Designing a minibinder against TsaE from Aerococcaceae

A tyrosine on a surface loop, flanked by threonines, was the most distinctive residue of this site on the tRNA threonylcarbamoyladenosine biosynthesis protein TsaE from Aerococcaceae. Every structure and outcome below is a prediction, with no binding experiment behind it.

Target sequence: MQIITQSSQETQALAAALAPYLQAGMVLRLEGNLGAGKTTFTQGLGRALGIQRAIKSPTYTIVKEYSLDQMTLVHIDAYRLEAGGQEDMDWDYYLAADKVVLIEWAQFMEPALPNDYLWIDFSGQGDQDRLIQIHSQQEAGIYTDLLNKWLKNFFRRT

Starting minibinder, 94 residues: GLSMDEFHEIHHRLFKAFDNGDSEAIQAVLAEFQERAGDDLRNGTALGKKFARIMLGILADEMSHEDFLAFLKENPLLARYVADQPDLVALVNQ

Predicted starting complex, target first:
């Protein structure tokens, strides 16, 4: 399924529409190059979840946790793991069922990924337009239900 | 020594202290970390290497460059682990 957003504000609104339906145990795999909209989306999501500081992709941190009223958000940027060290991470803890996980550059931690997750691909369409392609690995599961609720909420707001 | 569970608690508290801009809390958490992790860091255990990688990454991201370099000069036990991470070596030599 795909959506075109026409501004950073609309990309943030797309993320905000997701926030009410996030549940512990969910994993979101964010794909796309720098400047493609991942950071804009993540900032909109963090704001909607009540995180007071703007989320930024970590450069050296790899993993950052945010304690929320209802769950713990784990933001992973695996870019630096290309050089090695993914086997040194405590993935059992960071990917535990009590977490909601956002993953950037997930190809560098592929062996640790669960069997199912929500795939969100960001690409530029020129100017401020962004193409956002969204799918789950499994046709009938929690991510199919999440996707339906998310997009109904987003299009109702717009 | 620190277990992984205890380290995750310190890690949480450190992020919260940085998010709040609370310099006293940052220093207190770092002092607690180095005291409790000291043997693993000195002995180069598998846990010590994991702790050092994660802690150095946070400090490199959250501190100014000047403050990070000053921290490394004042904390040689943790600073030894910079050499294990080529990206941090490049940052320190900037």
């Amino acid at each position: 399924m795909q959506i075109i957003t026409q501004s950073s504000q609309e990309t943030q609104a797309l993320a905000a529409a997701l926030a009410p339906y996030l549940q512990a145990g969910m994993v979101l795999r964010l794909e796309g190059n720098l400047g493609a909209g991942k950071t804009t989306f993540t900032q909109g999501l963090g704001r909607a979840l009540g995180i007071q500081r703007a989320i930024k992709s970590p450069t050296y941190t790899i993993v950052k946790e945010y304690s929320l009223d209802q769950m713990t958000l784990v933001h992973i940027d695996a870019y630096r793991l290309e050089a090695g060290g993914q086997e040194d991470m405590d993935w059992d803890y960071y990917l535990a069922a009590d977490k909601v996980v956002l993953i950037e550059w997930a190809q560098f931690m592929e062996p640790a990924l669960p069997n199912d997750y929500l795939w969100i691909d960001f690409s530029g369409q020129g100017d401020q337009d962004r193409l956002i392609q969204i799918h789950s690995q499994q046709e009938a599961g929690i991510y199919t239900d999440l996707l339906n609720k998310w997009l109904k909420n987003f299009f109702r707001r717009t | 020594g620190l277990s992984m569970d205890e380290f995750h608690e310190i890690h949480h508290r450190l992020f919260k202290a940085f998010d709040n801009g609370d310099s006293e809390a940052i220093q207190a958490v770092l002092a607690e970390f180095q005291e409790r992790a000291g043997d693993d860091l000195r002995n180069g255990t598998a846990l010590g290497k994991k702790f050092a990688r994660i802690m150095l990454g946070i400090l490199a991201d959250e501190m100014s460059h000047e403050d990070f370099l000053a921290f490394l000069k004042e904390n040689p036990l943790l600073a030894r682990y910079v050499a294990d991470q080529p990206d941090l070596v490049a940052l320190v030599n900037q």

That tyrosine, target Y60, lay against binder A60 and D61 from helix 3 and D87, L88 and L91 from helix 6. Binder helix 1 ran along the target strand around K64 and reached target D90, Y93 and Y94. Each mutant was made from and compared with the working design, meaning the best so far, initially the starting sequence. All changes are in the binder.

Mutant 1. K50P+E62Q altered helix 3, where K50 rested against target D88 and E62 formed a salt bridge with target K64. Predicted binding was reduced, and the changes were dropped. No reliable bound structure emerged. Proline may have distorted the helix and glutamine removed a charge, but their effects could not be separated.

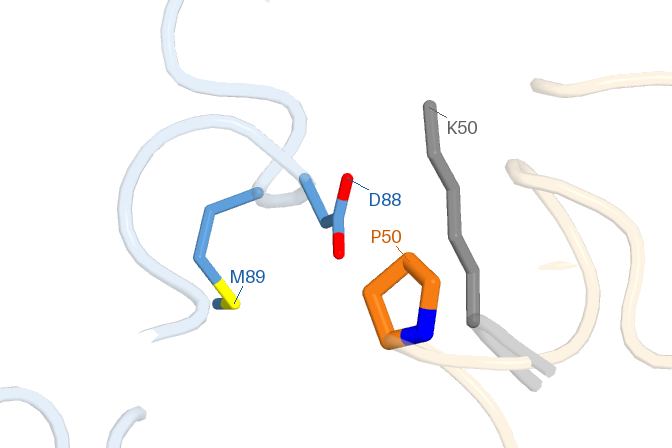
K50P near target D88 and M89, with the old side chain gray, the new one orange and target residues blue. Throughout, dashed lines are the polar contacts of just the one model drawn; the text counts only contacts that most of the models share.

Mutant 2. F15Y+D87E changed a helix 1 ring that touched target T61 and K64, and an aspartate that touched target Y60 and paired with R80. Predicted binding was essentially unchanged, so the working design stayed. Y15 lay against target K64 and E65 and hydrogen-bonded to the V63 backbone, while E87 kept the aspartate's contacts. Hydrogen bonds lost elsewhere, to target S67 and T61, may have offset the gain.

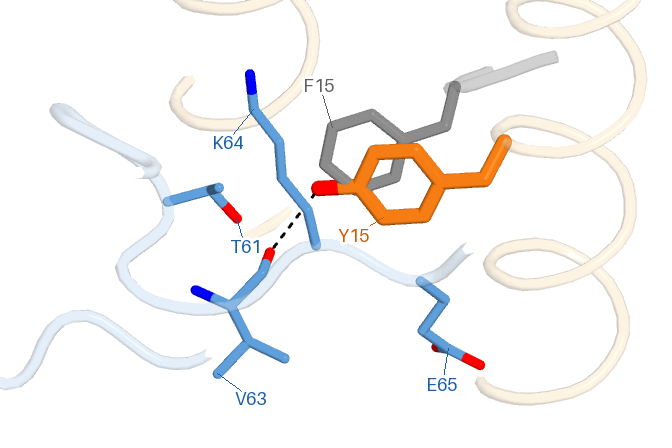
F15Y beside target T61, V63, K64 and E65.

Mutant 3. H12R+D87E combined the same helix 6 change with replacement of a helix 1 histidine that hydrogen-bonded to target S67. The pair was predicted to be tolerated, without benefit, and was not kept. R12 reached target E65 and hydrogen-bonded to Y93, apparently trading one polar partner for another, while E87 touched only target R80.

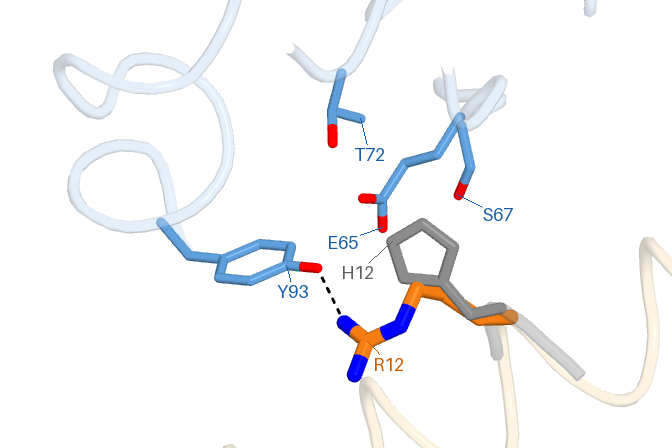
H12R among target E65, S67, T72 and Y93.

Mutant 4. D61M+E62W replaced neighboring acids on helix 3. D61 had hydrogen-bonded to the backbone of target T59, Y60 and T61 and to the T61 side chain, and E62 had paired with target K64. This mutant was expected to be a weaker binder and was discarded. It could not be placed on the target with confidence, plausibly because bulky, largely nonpolar side chains suit these polar partners poorly.

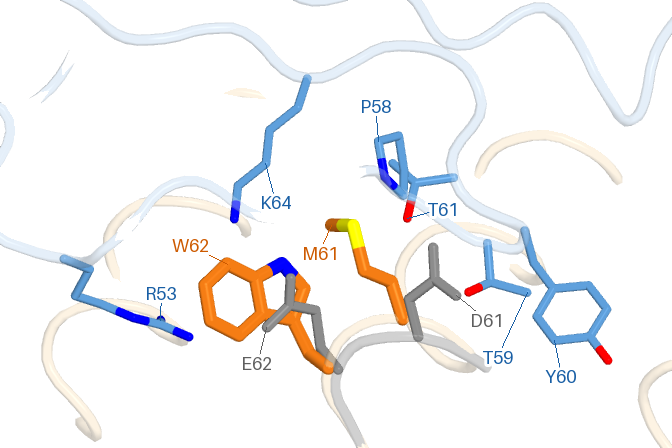
D61M+E62W laid onto the earlier design's pose, near target R53, P58 to T61 and K64.

Mutant 5. R53S+D61I changed the binder's own R53, which grazed target G84 and G85 from helix 3, along with the loop-binding aspartate. Predicted affinity decreased sharply, and neither change was retained. The bound arrangement was uncertain. Isoleucine's side chain cannot hydrogen-bond to the loop, making it the likelier cause, although it was not tested alone.

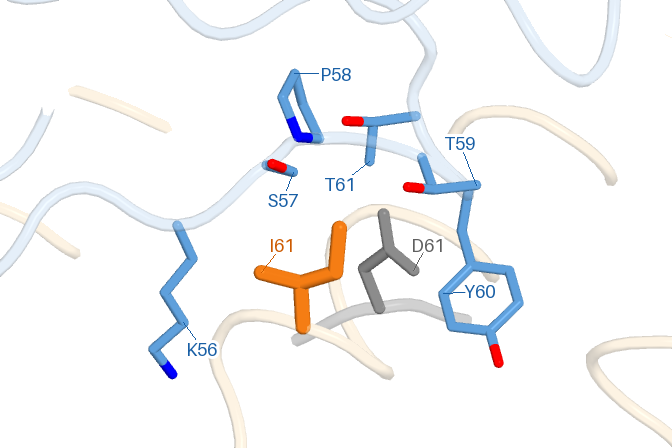
D61I at the target segment from K56 to T61.

Mutant 6. M4E+H8Q altered the start of helix 1, where M4 touched target D90, and H8 hydrogen-bonded to that aspartate and lay against target Y93 and Y94. Predicted affinity was about the same, and the working design stood. Neither new residue held a steady contact, while binder Q85 gained a hydrogen bond to target R80 and binder D61 reached target P58. Either this end of the helix contributed little or those gains compensated.

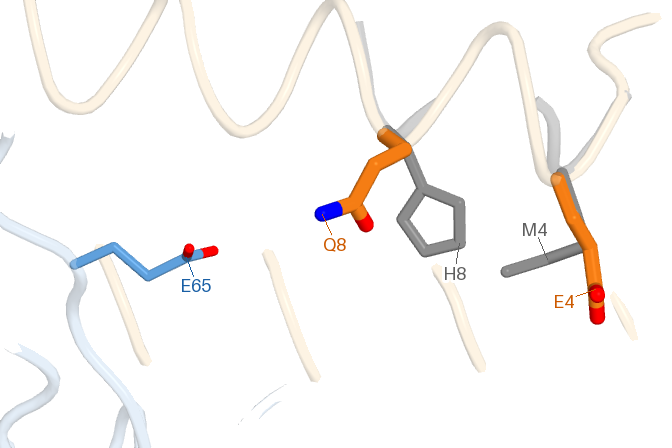
M4E+H8Q with target E65, the old binder laid onto the new pose.

Mutant 7. D61N alone turned the aspartate bonded to the target T59 to T61 backbone into its amide. The change was predicted to be damaging and was rejected. No dependable complex was obtained. Since asparagine is nearly the same size, shape was probably not enough: the loop's backbone NH groups likely favor a charged carboxylate, whose oxygens can both accept hydrogen bonds.

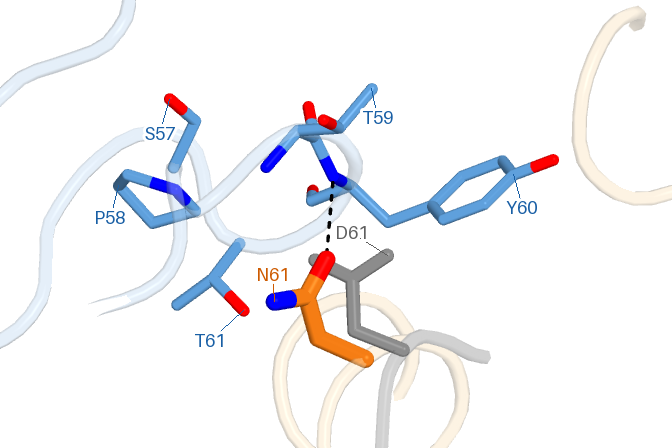
D61N beside target residues S57 to T61.

Mutant 8. K50N+A60W changed helix 3 residues that touched target D88 and Y60, respectively. Predicted affinity was lower, so both were left behind. The binder's position was unresolved. Tryptophan may have crowded the tyrosine where alanine fitted, but losing the lysine, as in mutant 1, could also have mattered.

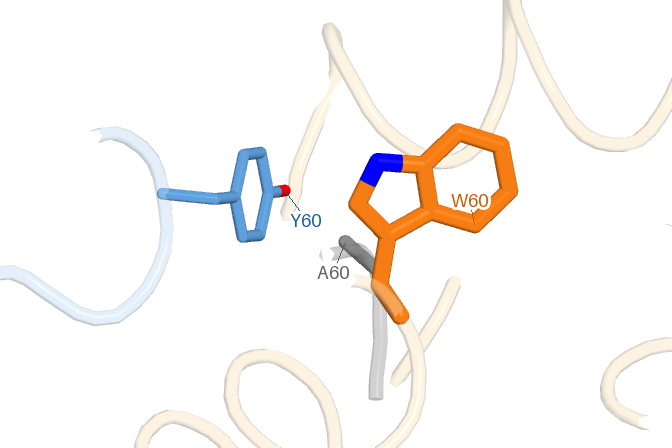
A60W next to target Y60.

Mutant 9. D87E, now alone, lengthened the acid that contacted target Y60 and R80. Predicted binding was effectively unchanged, and aspartate stayed. Glutamate preserved the packing and the salt bridge, and binder K50 gained a hydrogen bond to the target D88 backbone. The flexible target arginine could presumably accommodate either acid.

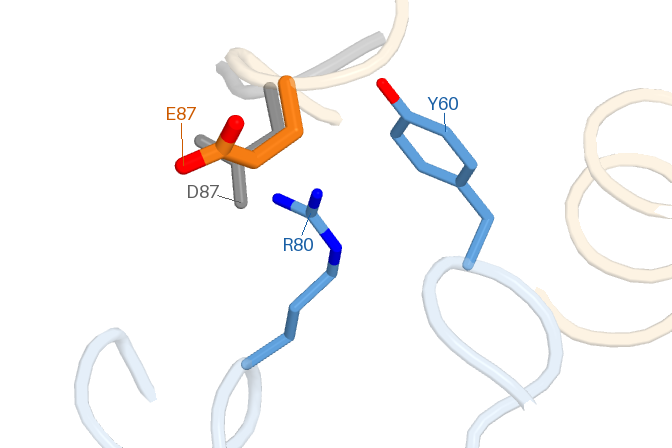
D87E with target Y60 and R80.

Mutant 10. H65K replaced a helix 4 histidine that had no stable contact with the target. Predicted binding was improved, and this became the working design. The lysine made no stable contact either. Elsewhere, binder K50 bonded to the target D88 backbone and binder D61 reached target P58, while helix 1 lost some packing against target R53, T61 and D90. These shifts did not clearly explain the gain.

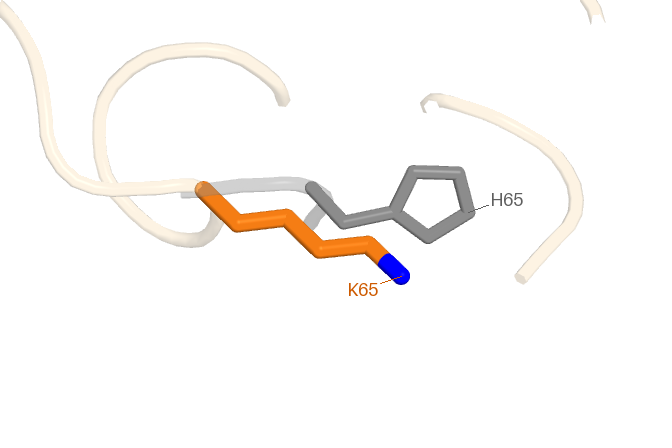
H65K, with no target residue close enough to be drawn.

Mutant 11. D5E+H11E altered helix 1, where D5 had no steady partner and H11 hydrogen-bonded to target E65 and touched Y94. Predicted affinity increased greatly, and both changes joined H65K in the working design. E5 still lacked a partner, whereas E11 stayed against target Y94 and now hydrogen-bonded to it. A tyrosine hydroxyl is a good donor to a carboxylate, which may have outweighed repulsion from nearby target E65, but neither change was isolated.

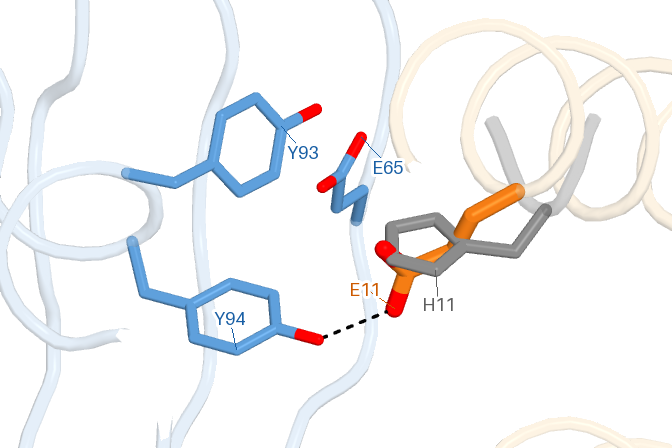
H11E among target E65, Y93 and Y94.

Mutant 12. G57Q+D61K changed a helix 3 glycine that skimmed target Y60 and T61, plus the aspartate bonded to that loop. The result was expected to be a much weaker binder and was set aside. No trustworthy placement was found. Lysine put a positive donor where an acceptor seemed necessary, and glutamine may have added crowding.

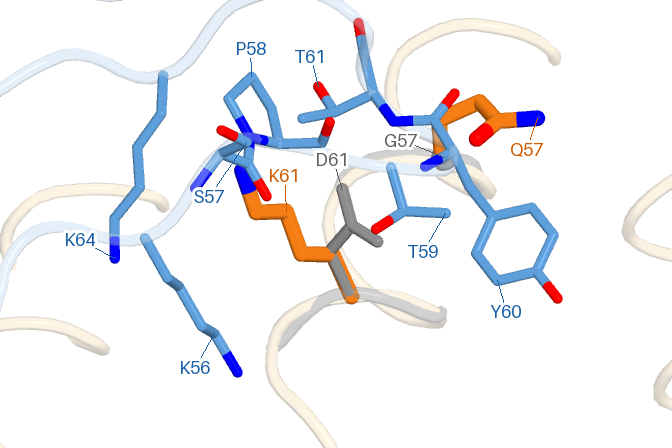
G57Q+D61K laid onto the earlier design's pose, near target K56 to T61 and K64.

Mutant 13. A46P replaced a helix 3 alanine with no lasting target contact. It was predicted to be tolerated but offered no advantage, and was not adopted. Proline also had no lasting contact. Its position near the start of the helix, where proline is least disruptive, may explain the tolerance.

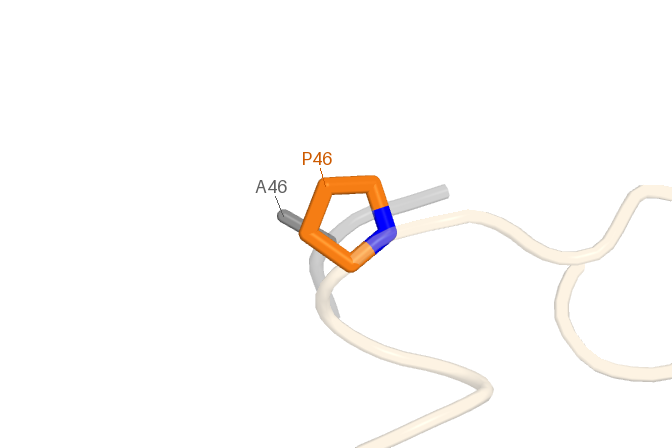
A46P, with no target residue near enough to show.

Mutant 14. H8W+D61S replaced the histidine contacting target D90, Y93 and Y94 and the aspartate at the target Y60 loop. Predicted binding was greatly reduced, and the pair was dropped. The modelled complex was too uncertain to interpret. Short, neutral serine probably could not replace the carboxylate, and tryptophan's bulk may have carried its own cost.

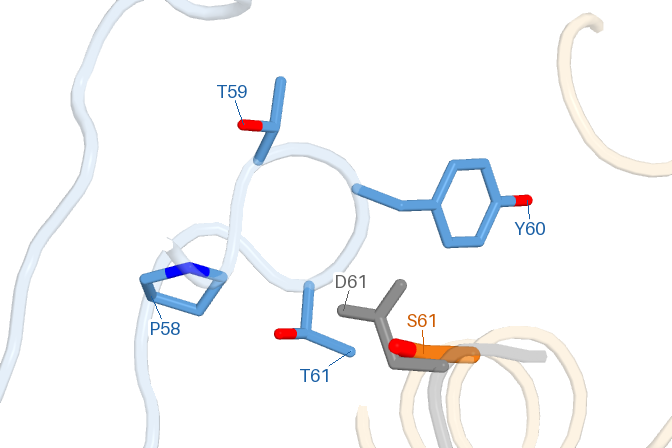
D61S facing target P58, T59, Y60 and T61.

Mutant 15. H12Q+F15N altered helix 1, where H12 by then hydrogen-bonded to target E65 and S67, and F15 lay on target K64 and E65. Predicted affinity decreased, leaving the working design as it was. Q12 hydrogen-bonded to target Y93 and N15 to target K64, while binder K50 lost its bond to target D88. The new bonds may not have repaid the loss of a ring covering the strand, which would fit the tolerance of tyrosine in mutant 2, though H12Q could share the blame.

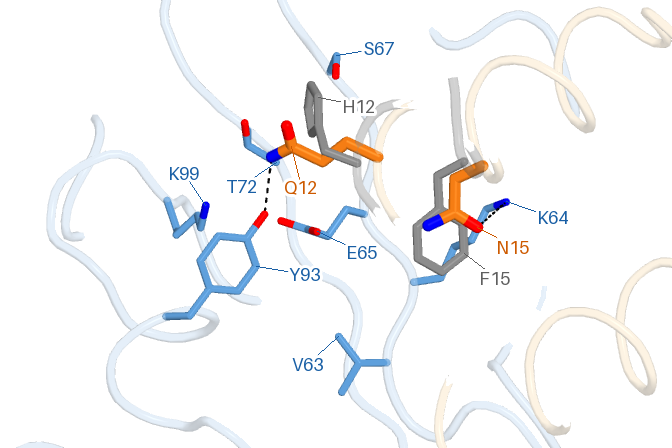
H12Q+F15N near target K64, E65, S67 and Y93.

Mutant 16. D19Q+S23K replaced a helix 1 aspartate salt-bridged to target R53 and K64, and a helix 2 serine without a steady partner. The pair was predicted to be advantageous and was carried forward. Q19 lay against target Y66 and hydrogen-bonded to the S67 backbone, while K23 found no steady partner. Binder K16, F18 and D61 gained contacts with target S67, R53 and K64, respectively, and binder E62 lost its salt bridge. Exposed salt bridges may have been worth less than a closer fit along the strand, although the added positive charge could also have helped.

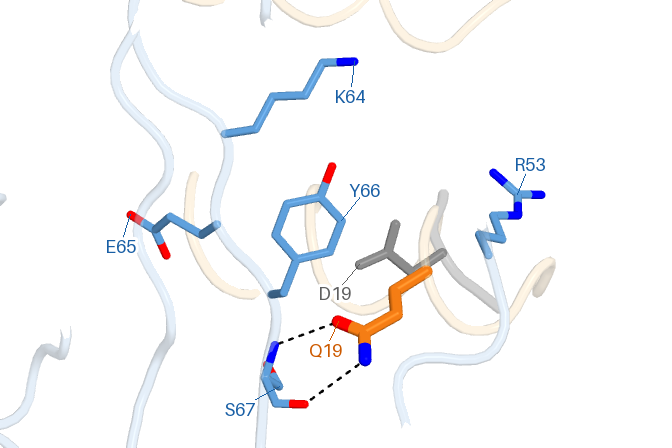
D19Q with target R53 and K64 to S67.

Mutant 17. G57T+D61M changed the glycine grazing target Y60 and T61 and the aspartate that now touched target P58 to T61 and K64. Predicted affinity was far lower, and the mutant was rejected. T57 settled against target Y60 and T61, but M61 touched only T61 and made no backbone hydrogen bonds. Binder A60 also lost contact with the tyrosine. The added packing apparently could not replace the polar anchor.

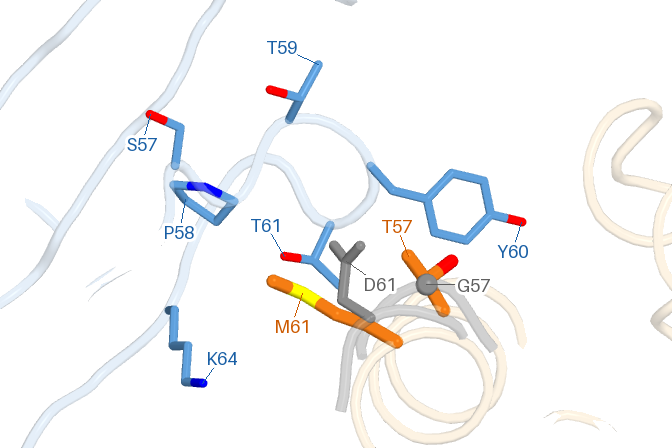
G57T+D61M beside target S57 to T61 and K64.

Mutant 18. D61G removed the side chain bonded to the target T59 to T61 backbone. Predicted binding was reduced, so aspartate was retained. Glycine only brushed target T59 and Y60, although binder E62 regained its salt bridge to target K64. Because glycine adds no bulk, the likely cause was lost hydrogen bonding and packing, perhaps with some loosening of the helix.

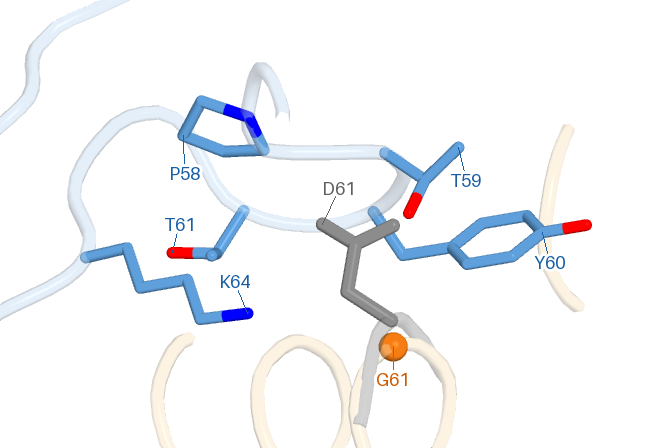
D61G near target P58 to T61 and K64.

The best design overall was mutant 16, carrying D5E+H11E+D19Q+S23K+H65K. Its predicted binding was greatly improved over the start, and its interface was modelled with confidence.

Final sequence: GLSMEEFHEIEHRLFKAFQNGDKEAIQAVLAEFQERAGDDLRNGTALGKKFARIMLGILADEMSKEDFLAFLKENPLLARYVADQPDLVALVNQ

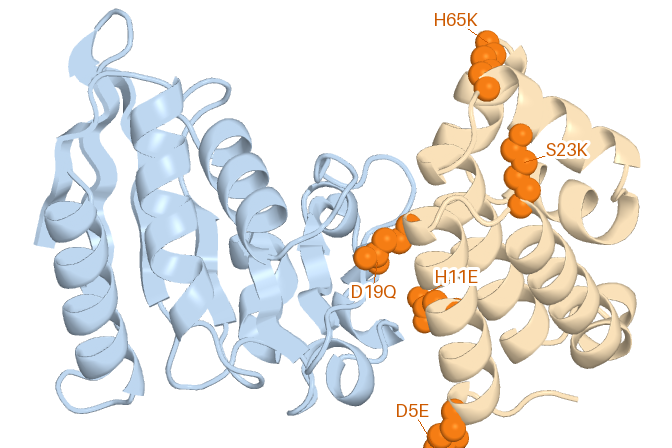
The final complex, with the target pale blue, the binder pale orange and side chains that differ from the start as orange spheres.

For this target, the predictions favor above all an aspartate at binder position 61, hydrogen-bonded to the backbone of target T59, Y60 and T61. Every mutant that replaced it had lower predicted affinity, even with asparagine. Around target Y60, they favor keeping binder G57 and A60 small, though these were only changed in pairs. Binder L88 and L91 supplied nonpolar packing there but were never varied, and either acid at binder position 87 suited target R80.

Along binder helix 1, the predictions favor an aromatic ring at 15 over target K64 and E65, glutamate at 11 facing target Y94, and glutamine at 19 beside target Y66 and S67, each inferred from paired changes. Binder positions 4, 8 and 12 accepted some polar substitutions, and lysine at 65 helped for no evident structural reason. The main thing to avoid is a neutral or positive residue at binder position 61, followed more tentatively by bulk beside the target tyrosine, proline at binder position 50 and loss of the ring at 15.